Side-chain substitutions in a minibinder against Blastocystis glutaredoxin-5

The most distinctive residue of this site was the phenylalanine in the Cys-Gly-Phe-Ser motif of the target, mitochondrial monothiol glutaredoxin-5 from Blastocystis. All structures and binding outcomes here were computed, with no affinity measurements behind them.

Target sequence: MFRGITTFRLTGQLMKNYSRFPRVFFSSQSVDESDDDFKPKSKVKDENPEEVLKFIDKIVHDNKVMLFMKGTPTAPVCGFSLRVVNILKHLGCDFASANILTSPSVRQNLKTYSDWPTFPQLFINGEFVGGCDIVTDLYKSGELKKMLEDAGAIVHPEKK

Starting binder, 75 residues: GMSEEEAFEEFMKEVFELDSLPSREEMVEIFKEIEEEVRGNRRLLEMFKKWVEYFMDPDDPEFEREMREVLRALQ

Predicted structure:
């Protein structure tokens, strides 16, 4: 299905300028040469899996919407993380985020905590919602907007 | 006009617009199709390679393997 659309668009028949994509796609996005900021700076809690899991549990419950991602909302390092950021921004959602690339311990223990192997990972009111594909499906159905409204996380009207 | 490189960049950006939002599986098929179209054009191949690498995901081994196949075809 999608294949035919891709072919037609590459020939330039329906090319359009869209300003909604961050330019970070095409720069040499070595976003942070010092991505290691997180590793040694946490006290000792990053070394004990039980302490890291407690830390994760606290963060997801302290924030109405929490996004664990590769990179930051202003400089996503992975296209899947970028997609979730764009969905949340489009819906006018305020959210907290953490760059899991700065802490291998948090990255590894998040997989255990959520029982989900990939990033991004979205949490609403402490409950794991899903990764990129699930969040995308919920966005397309309108269900994500309802979940965010019910959590009181929508601050700005939808942009179009 | 728009140069071939500019047209390709805008096309790739459009693939990931909110109106398109392909799944991981759909992305593999799209990237395989694009690889075939950009063969023989060194500049487009380098641009496309950066896009493929931007979506590489070692946390999903099957997806990673399929995306590596796309990258090998670019060699």
């Amino acid at each position: 299905m999608f294949r035919g659309i891709t072919t037609f668009r590459l020939t330039g028949q329906l090319m359009k300028n869209y300003s909604r994509f961050p330019r970070v796609f095409f720069s040499s996005q070595s976003v942070d040469e010092s991505d290691d900021d997180f590793k040694p700076k946490s006290k000792v809690k990053d070394e004990n899996p039980e302490e890291v899991l407690k830390f994760i549990d606290k963060i997801v419950h302290d924030n109405k919407v929490m996004l664990f991602m590769k990179g930051t909302p202003t400089a996503p390092v992975c296209g899947f993380s970028l997609r979730v950021v764009n969905i949340l921004k489009h819906l006018g959602c305020d959210f907290a985020s953490a760059n899991i690339l700065t802490s291998p311990s948090v990255r590894q223990n998040l997989k255990t905590y959520s029982d989900w192997p990939t990033f991004p990972q979205l949490f609403i009111n402490g409950e794991f919602v899903g990764g990129c594909d699930i969040v995308t499906d919920l966005y397309k159905s309108g269900e994500l907007k309802k979940m965010l409204e019910d959590a009181g996380a929508i601050v700005h009207p939808e942009k179009k | 006009g728009m140069s071939e490189e500019e047209a390709f960049e805008e096309f790739m950006k459009e693939v990931f617009e909110l109106d398109s939002l392909p799944s991981r599986e759909e992305m593999v098929e799209i990237f395989k199709e694009i690889e075939e179209e950009v063969r023989g054009n060194r500049r487009l191949l380098e641009m496309f390679k950066k896009w493929v690498e931007y979506f590489m995901d070692p946390d999903d081994p099957e997806f990673e393997r399929e995306m590596r196949e796309v990258l090998r075809a670019l060699q």

That phenylalanine, target Phe80, initially lay against binder Arg24, Met27, Phe55 and Phe63. Binder Leu18 and Leu21 rested on target helices, while Asp57 and Asp59 formed salt bridges with a basic patch. Each candidate was made from the best design so far, the incumbent, and compared with it.

1. The first candidate put phenylalanine in place of Glu33, a residue of binder helix 2 that grazed target Thr6 and Thr7. Predicted binding was essentially unchanged, and the starting design stayed. The ring only brushed target Thr11, and in the shifted pose binder Ser20 and Ile30 left target Phe2. The larger side chain apparently found little to bury itself against.

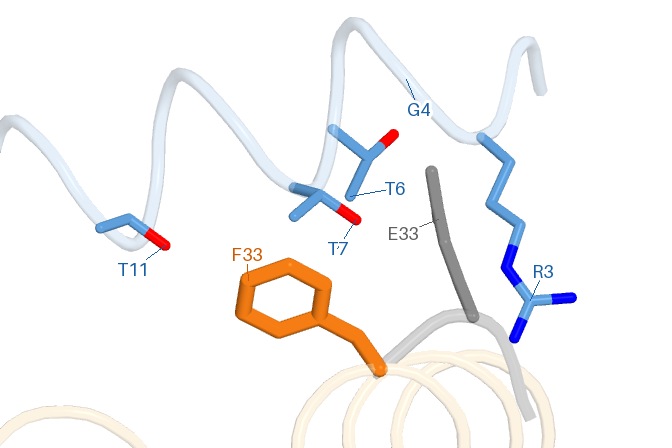
Phenylalanine (orange) in place of binder Glu33 (gray), with target residues including Thr6, Thr7 and Thr11 in blue. These views use one predicted model apiece and draw its polar contacts as dashes; the text goes by what most predictions agree on, which may be fewer bonds.

2. Isoleucine in place of Phe8 came together with tyrosine in place of Met27. Phe8, in helix 1, had no consistent target contact, while Met27, in helix 2, lay against target Phe80. The result was a large predicted loss, and the pair was dropped. No reliable bound arrangement emerged. A rigid tyrosine may have crowded Phe80, or losing Phe8 may have disturbed the binder's own packing, but the two effects could not be separated.

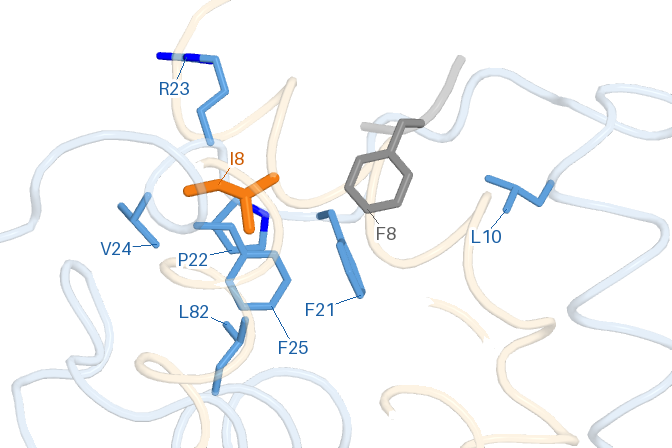
Isoleucine in place of binder Phe8, overlaid on the earlier design's pose, with target Leu10, Phe21 and Phe25.

3. Methionine went in place of Tyr54 in helix 3. The tyrosine had contacted target Phe25, Val77, Cys78, Gly79 and Leu82, hydrogen bonded to the backbone of Pro76, and shared a backbone-to-backbone hydrogen bond with Gly79. The substitution was predicted to weaken binding and was not kept. The binder could no longer be placed with confidence, suggesting that a flexible chain was a poor stand-in for a flat ring here.

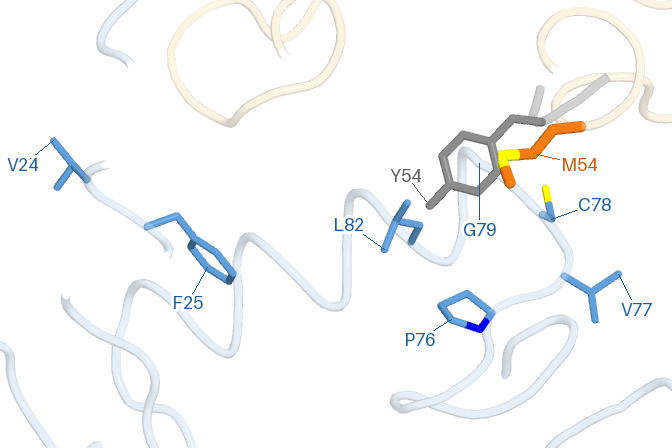
Methionine in place of binder Tyr54, with target Pro76, Val77, Cys78, Gly79 and Leu82.

4. This candidate carried tyrosine in place of Leu21, a loop residue that touched target Arg83, Thr136, Tyr139 and Lys140 and made a backbone hydrogen bond to Lys140. The calculation found little difference, so leucine remained. Tyrosine kept only the Arg83 contact. Binder Glu17 and Leu18 gained backbone hydrogen bonds to Arg83 as Pro22 lost its own, and binder Ser20 left target Phe2. The new bonds may have offset the lost packing.

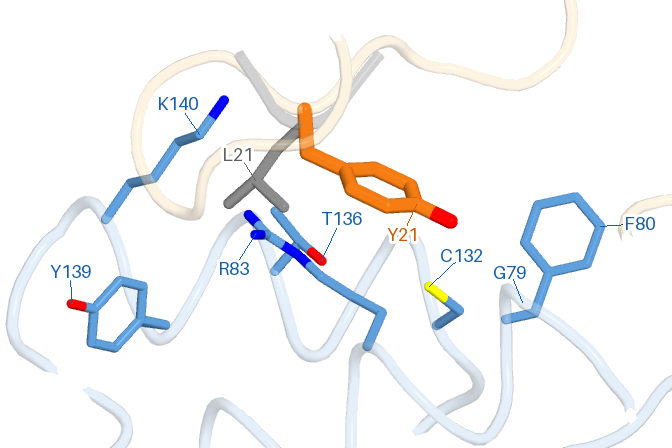
Tyrosine in place of binder Leu21, with target Arg83, Thr136, Tyr139 and Lys140.

5. Phenylalanine in place of Tyr54 removed the hydroxyl from the side chain that lay along target Val77 to Gly79 and bonded to the Pro76 backbone. This gave a predicted gain and became the incumbent. The Pro76 bond disappeared, but contacts with Val77, Cys78, Gly79 and Leu82 survived, as did the Gly79 backbone bond. As the pose shifted, the ring traded target Phe25 for Phe26, and binder Ser20 and Ile30 left target Phe2. Taken with the methionine result, this suggested that the ring mattered and settled better without its polar tip.

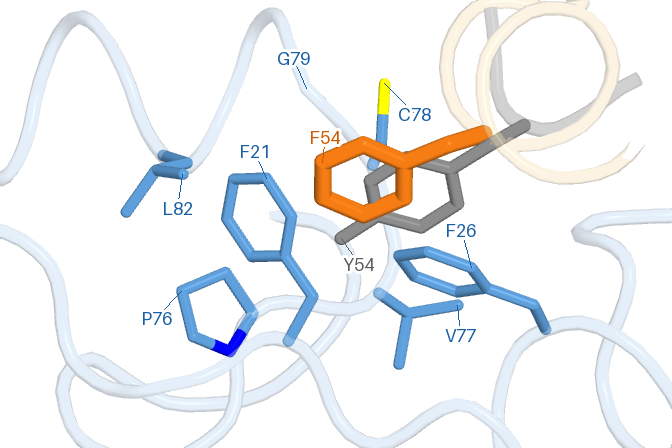
Phenylalanine in place of binder Tyr54, with target Phe26, Pro76, Val77, Cys78, Gly79 and Leu82.

6. Leucine in place of Glu53 was paired with tyrosine in place of Asp57. Glu53, in helix 3, had no lasting target partner, whereas Asp57, in the following loop, formed a salt bridge with target Lys70. The calculation strongly disfavored the pair, and both were discarded. The modelled complex was too uncertain to read. Losing the charge opposite Lys70 was a plausible cause, though neither substitution was tested alone.

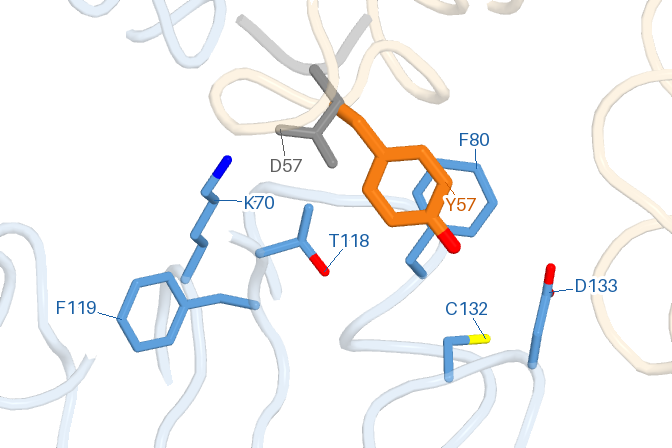
Tyrosine in place of binder Asp57, overlaid on the earlier design's pose, with target Lys70, Phe80 and Thr118.

7. Lysine in place of Glu4 reversed a charge in helix 1, at a position with no regular target contact. It was predicted to impair binding, and glutamate stayed. Lysine found no partner either, although the pose moved and binder Ile30 regained target Phe2. The contacts did not explain the loss.

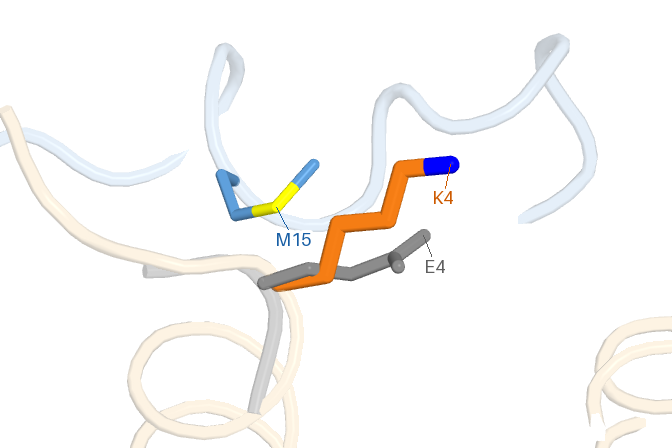
Lysine in place of binder Glu4, with the old binder overlaid on the new pose and target Met15 shown.

8. Next came leucine in place of Asp60, a loop residue that only skimmed target Thr118. A predicted loss followed, leaving the incumbent unchanged. Leucine packed against target Phe80 and Thr118 in a shifted pose, and binder Arg24 exchanged its backbone hydrogen bond to target Asp133 for a salt bridge. The added contacts did not pay off, perhaps because aspartate had helped shape the loop or suited the basic patch nearby.

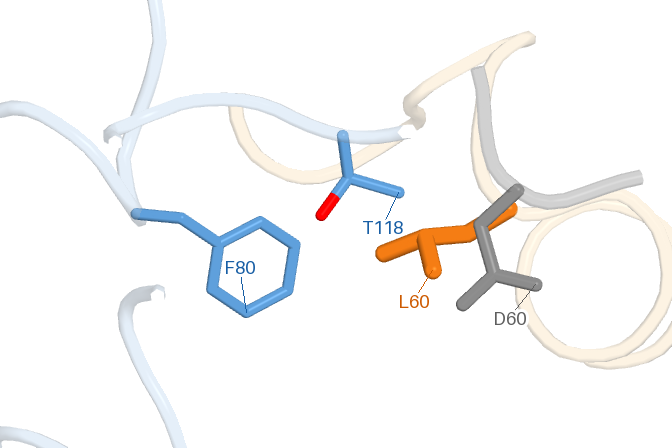
Leucine in place of binder Asp60, with target Phe80 and Thr118.

9. Helix 2 received proline in place of Glu26 and methionine in place of Glu37. Neither glutamate had engaged the target consistently. This candidate was disfavored by the calculation and set aside. The new residues made no stable contacts either, but the pose changed, with binder Lys13 reaching target Phe21 and binder Leu21 losing target Tyr139. Proline might have strained the helix, although its effect was not isolated.

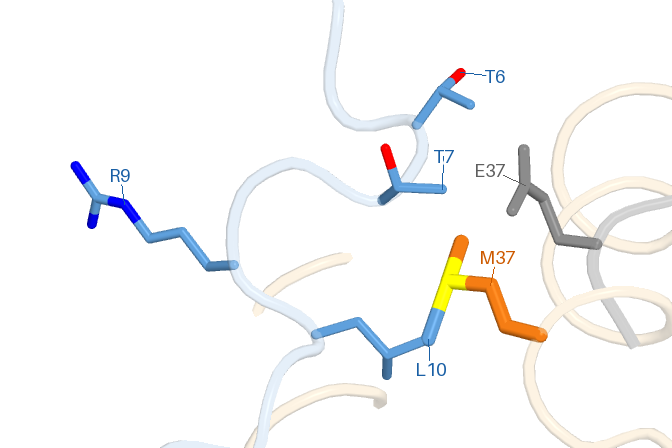
Methionine in place of binder Glu37, with target Thr6, Thr7, Arg9 and Leu10.

10. Lysine in place of Arg24 accompanied tyrosine in place of Phe55. In the incumbent, Arg24 of helix 2 touched target Phe80 and Asp133, with a backbone hydrogen bond to the latter, and Phe55 of helix 3 covered target Gly79 and Phe80. The pair was predicted to strengthen binding, and both were carried forward. Lys24 retained only Phe80, Tyr55 kept the old ring's partners, and the shifted pose brought binder Asp57 against Phe80. A better fit around that residue may have been responsible, but neither substitution could be credited alone.

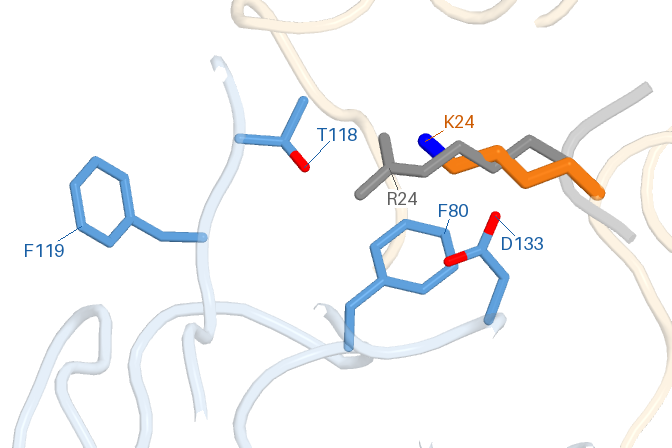
Lysine in place of binder Arg24, with target Phe80, Thr118, Phe119 and Asp133.

11. Serine was tried in place of Tyr55, whose ring lay over target Gly79 and Phe80. Binding was predicted to weaken sharply, so tyrosine was retained. The calculation gave no dependable placement for the binder. Serine offered a hydroxyl without the broad surface shared by phenylalanine and tyrosine, which pointed to the ring as the important feature.

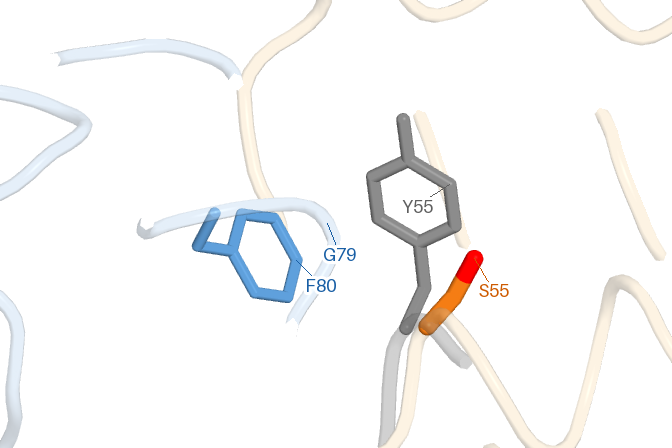
Serine in place of binder Tyr55, with target Gly79 and Phe80.

12. In helix 4, tyrosine went in place of Phe63, another neighbor of target Phe80. The calculation favored this candidate, making it the incumbent. Tyr63 still leaned on Phe80 after a shift in pose. Its hydroxyl may have suited a partly exposed position, but no new hydrogen bond to the target appeared to account for the gain.

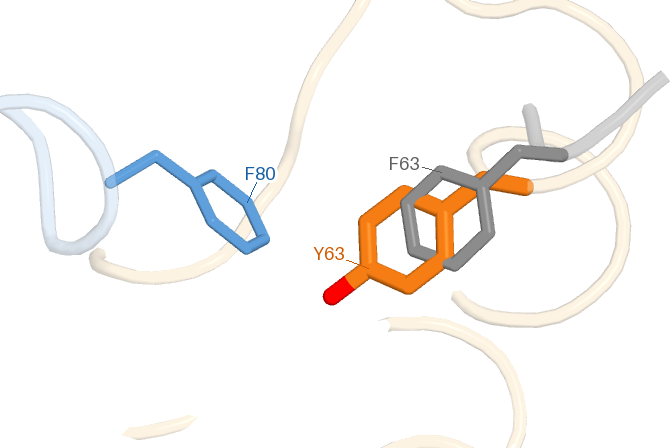
Tyrosine in place of binder Phe63, with target Phe80.

13. Serine in place of Glu17 shortened and neutralized a loop residue with no persistent target contact. It was predicted to improve binding and was kept. The pose moved, yet serine also lacked a steady partner. The contacts offered no explanation, though an indirect effect on the loop carrying binder Leu18 and Leu21 was possible.

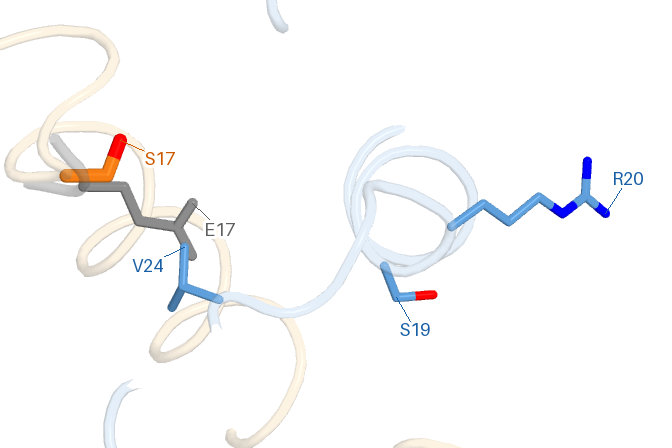
Serine in place of binder Glu17, with target Ser19, Arg20 and Val24.

14. This candidate had tyrosine in place of Phe11, which rested on target Leu10 from helix 1. There was no clear predicted gain or loss, and the incumbent stood. In an altered pose, tyrosine made only glancing contact with target Gly4, Ile5 and Tyr18. The packing on Leu10 therefore seemed to contribute little.

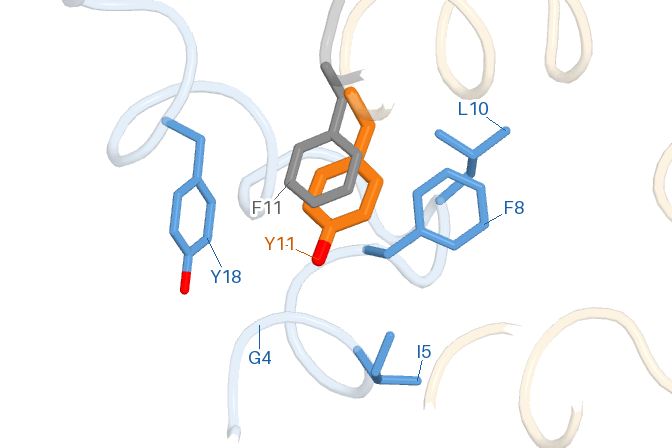
Tyrosine in place of binder Phe11, with target Gly4, Ile5, Leu10 and Tyr18.

15. Leucine went in place of Glu33 in helix 2, which by then had no consistent target contact. Predicted binding stayed about level, and the substitution was not adopted. The pose shifted without giving leucine a partner. As with phenylalanine earlier, the position appeared too peripheral to reward a hydrophobic side chain.

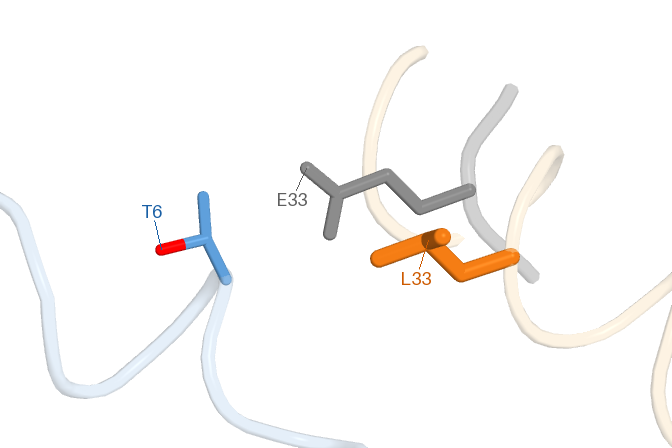
Leucine in place of binder Glu33, with target Thr6.

16. Isoleucine was put in place of Phe16, a helix 1 residue in faint contact with target Arg83. The calculation showed no real preference, so phenylalanine stayed. Isoleucine brushed target Phe26, and binder Asp57 slipped off target Phe80 as the pose moved. Either hydrophobic residue seemed adequate at this edge, and the Asp57 contact with Phe80 looked dispensable.

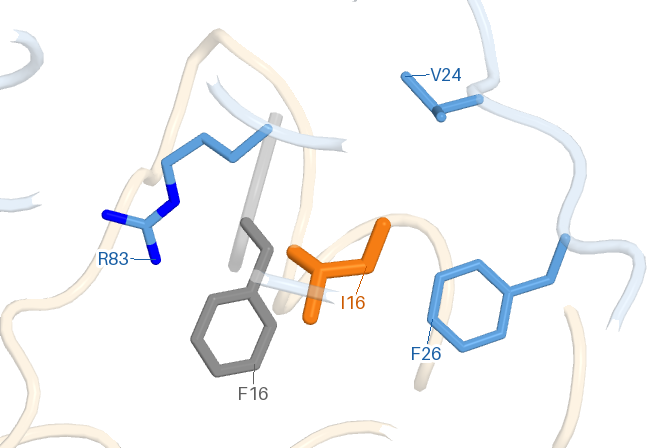
Isoleucine in place of binder Phe16, with target Val24, Phe26 and Arg83.

The best design overall was candidate 13, which combined Ser17, Lys24, Phe54, Tyr55 and Tyr63. It showed a large predicted gain over the start, and its interface was modelled with confidence.

Final binder: GMSEEEAFEEFMKEVFSLDSLPSKEEMVEIFKEIEEEVRGNRRLLEMFKKWVEFYMDPDDPEYEREMREVLRALQ

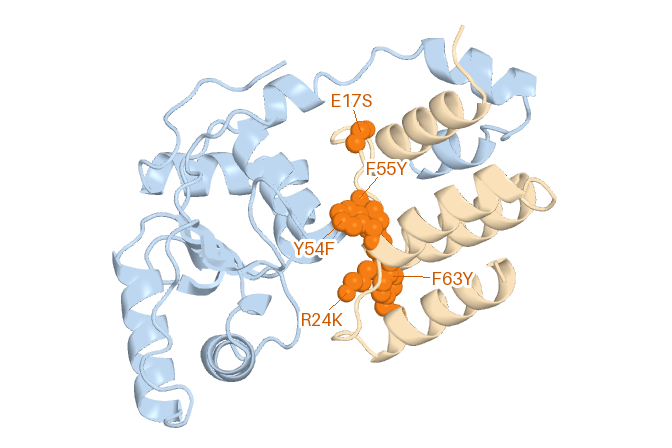
The whole final complex, with the target in pale blue, the binder in pale orange and the side chains that differ from the start as orange spheres.

The predictions favored a binder that surrounded target Phe80 and covered the adjoining Val77 to Gly79 stretch with aromatic rings. At binder position 54, phenylalanine was preferred to tyrosine, and tyrosine to methionine. Position 55 called for a ring, and position 63 did better with tyrosine than with phenylalanine. The long, flexible side chains of binder Lys24 and Met27 completed the packing around Phe80.

Around that center, the favored design kept acidic residues opposite the basic patch, with binder Asp57 paired to target Lys70 and binder Asp59 to target Lys70, Arg107 and Lys111. Hydrophobic loop residues covered the target helices: binder Leu18 lay on Asn86, Ile87 and His90, and binder Leu21 on Arg83, Thr136, Tyr139 and Lys140, although tyrosine was tolerated at position 21. Binder Ala7 and Phe8 also met target Met15, and binder Phe11 and Glu37 met target Leu10, with less evidence that these contacts mattered.

The predictions argued against removing the rings at binder positions 54 and 55, and against leucine at 60 or lysine at 4. They also disfavored the paired substitutions at 8 and 27, 53 and 57, and 26 and 37, without showing which member was responsible. Extra hydrophobic surface at peripheral position 33 brought no predicted benefit.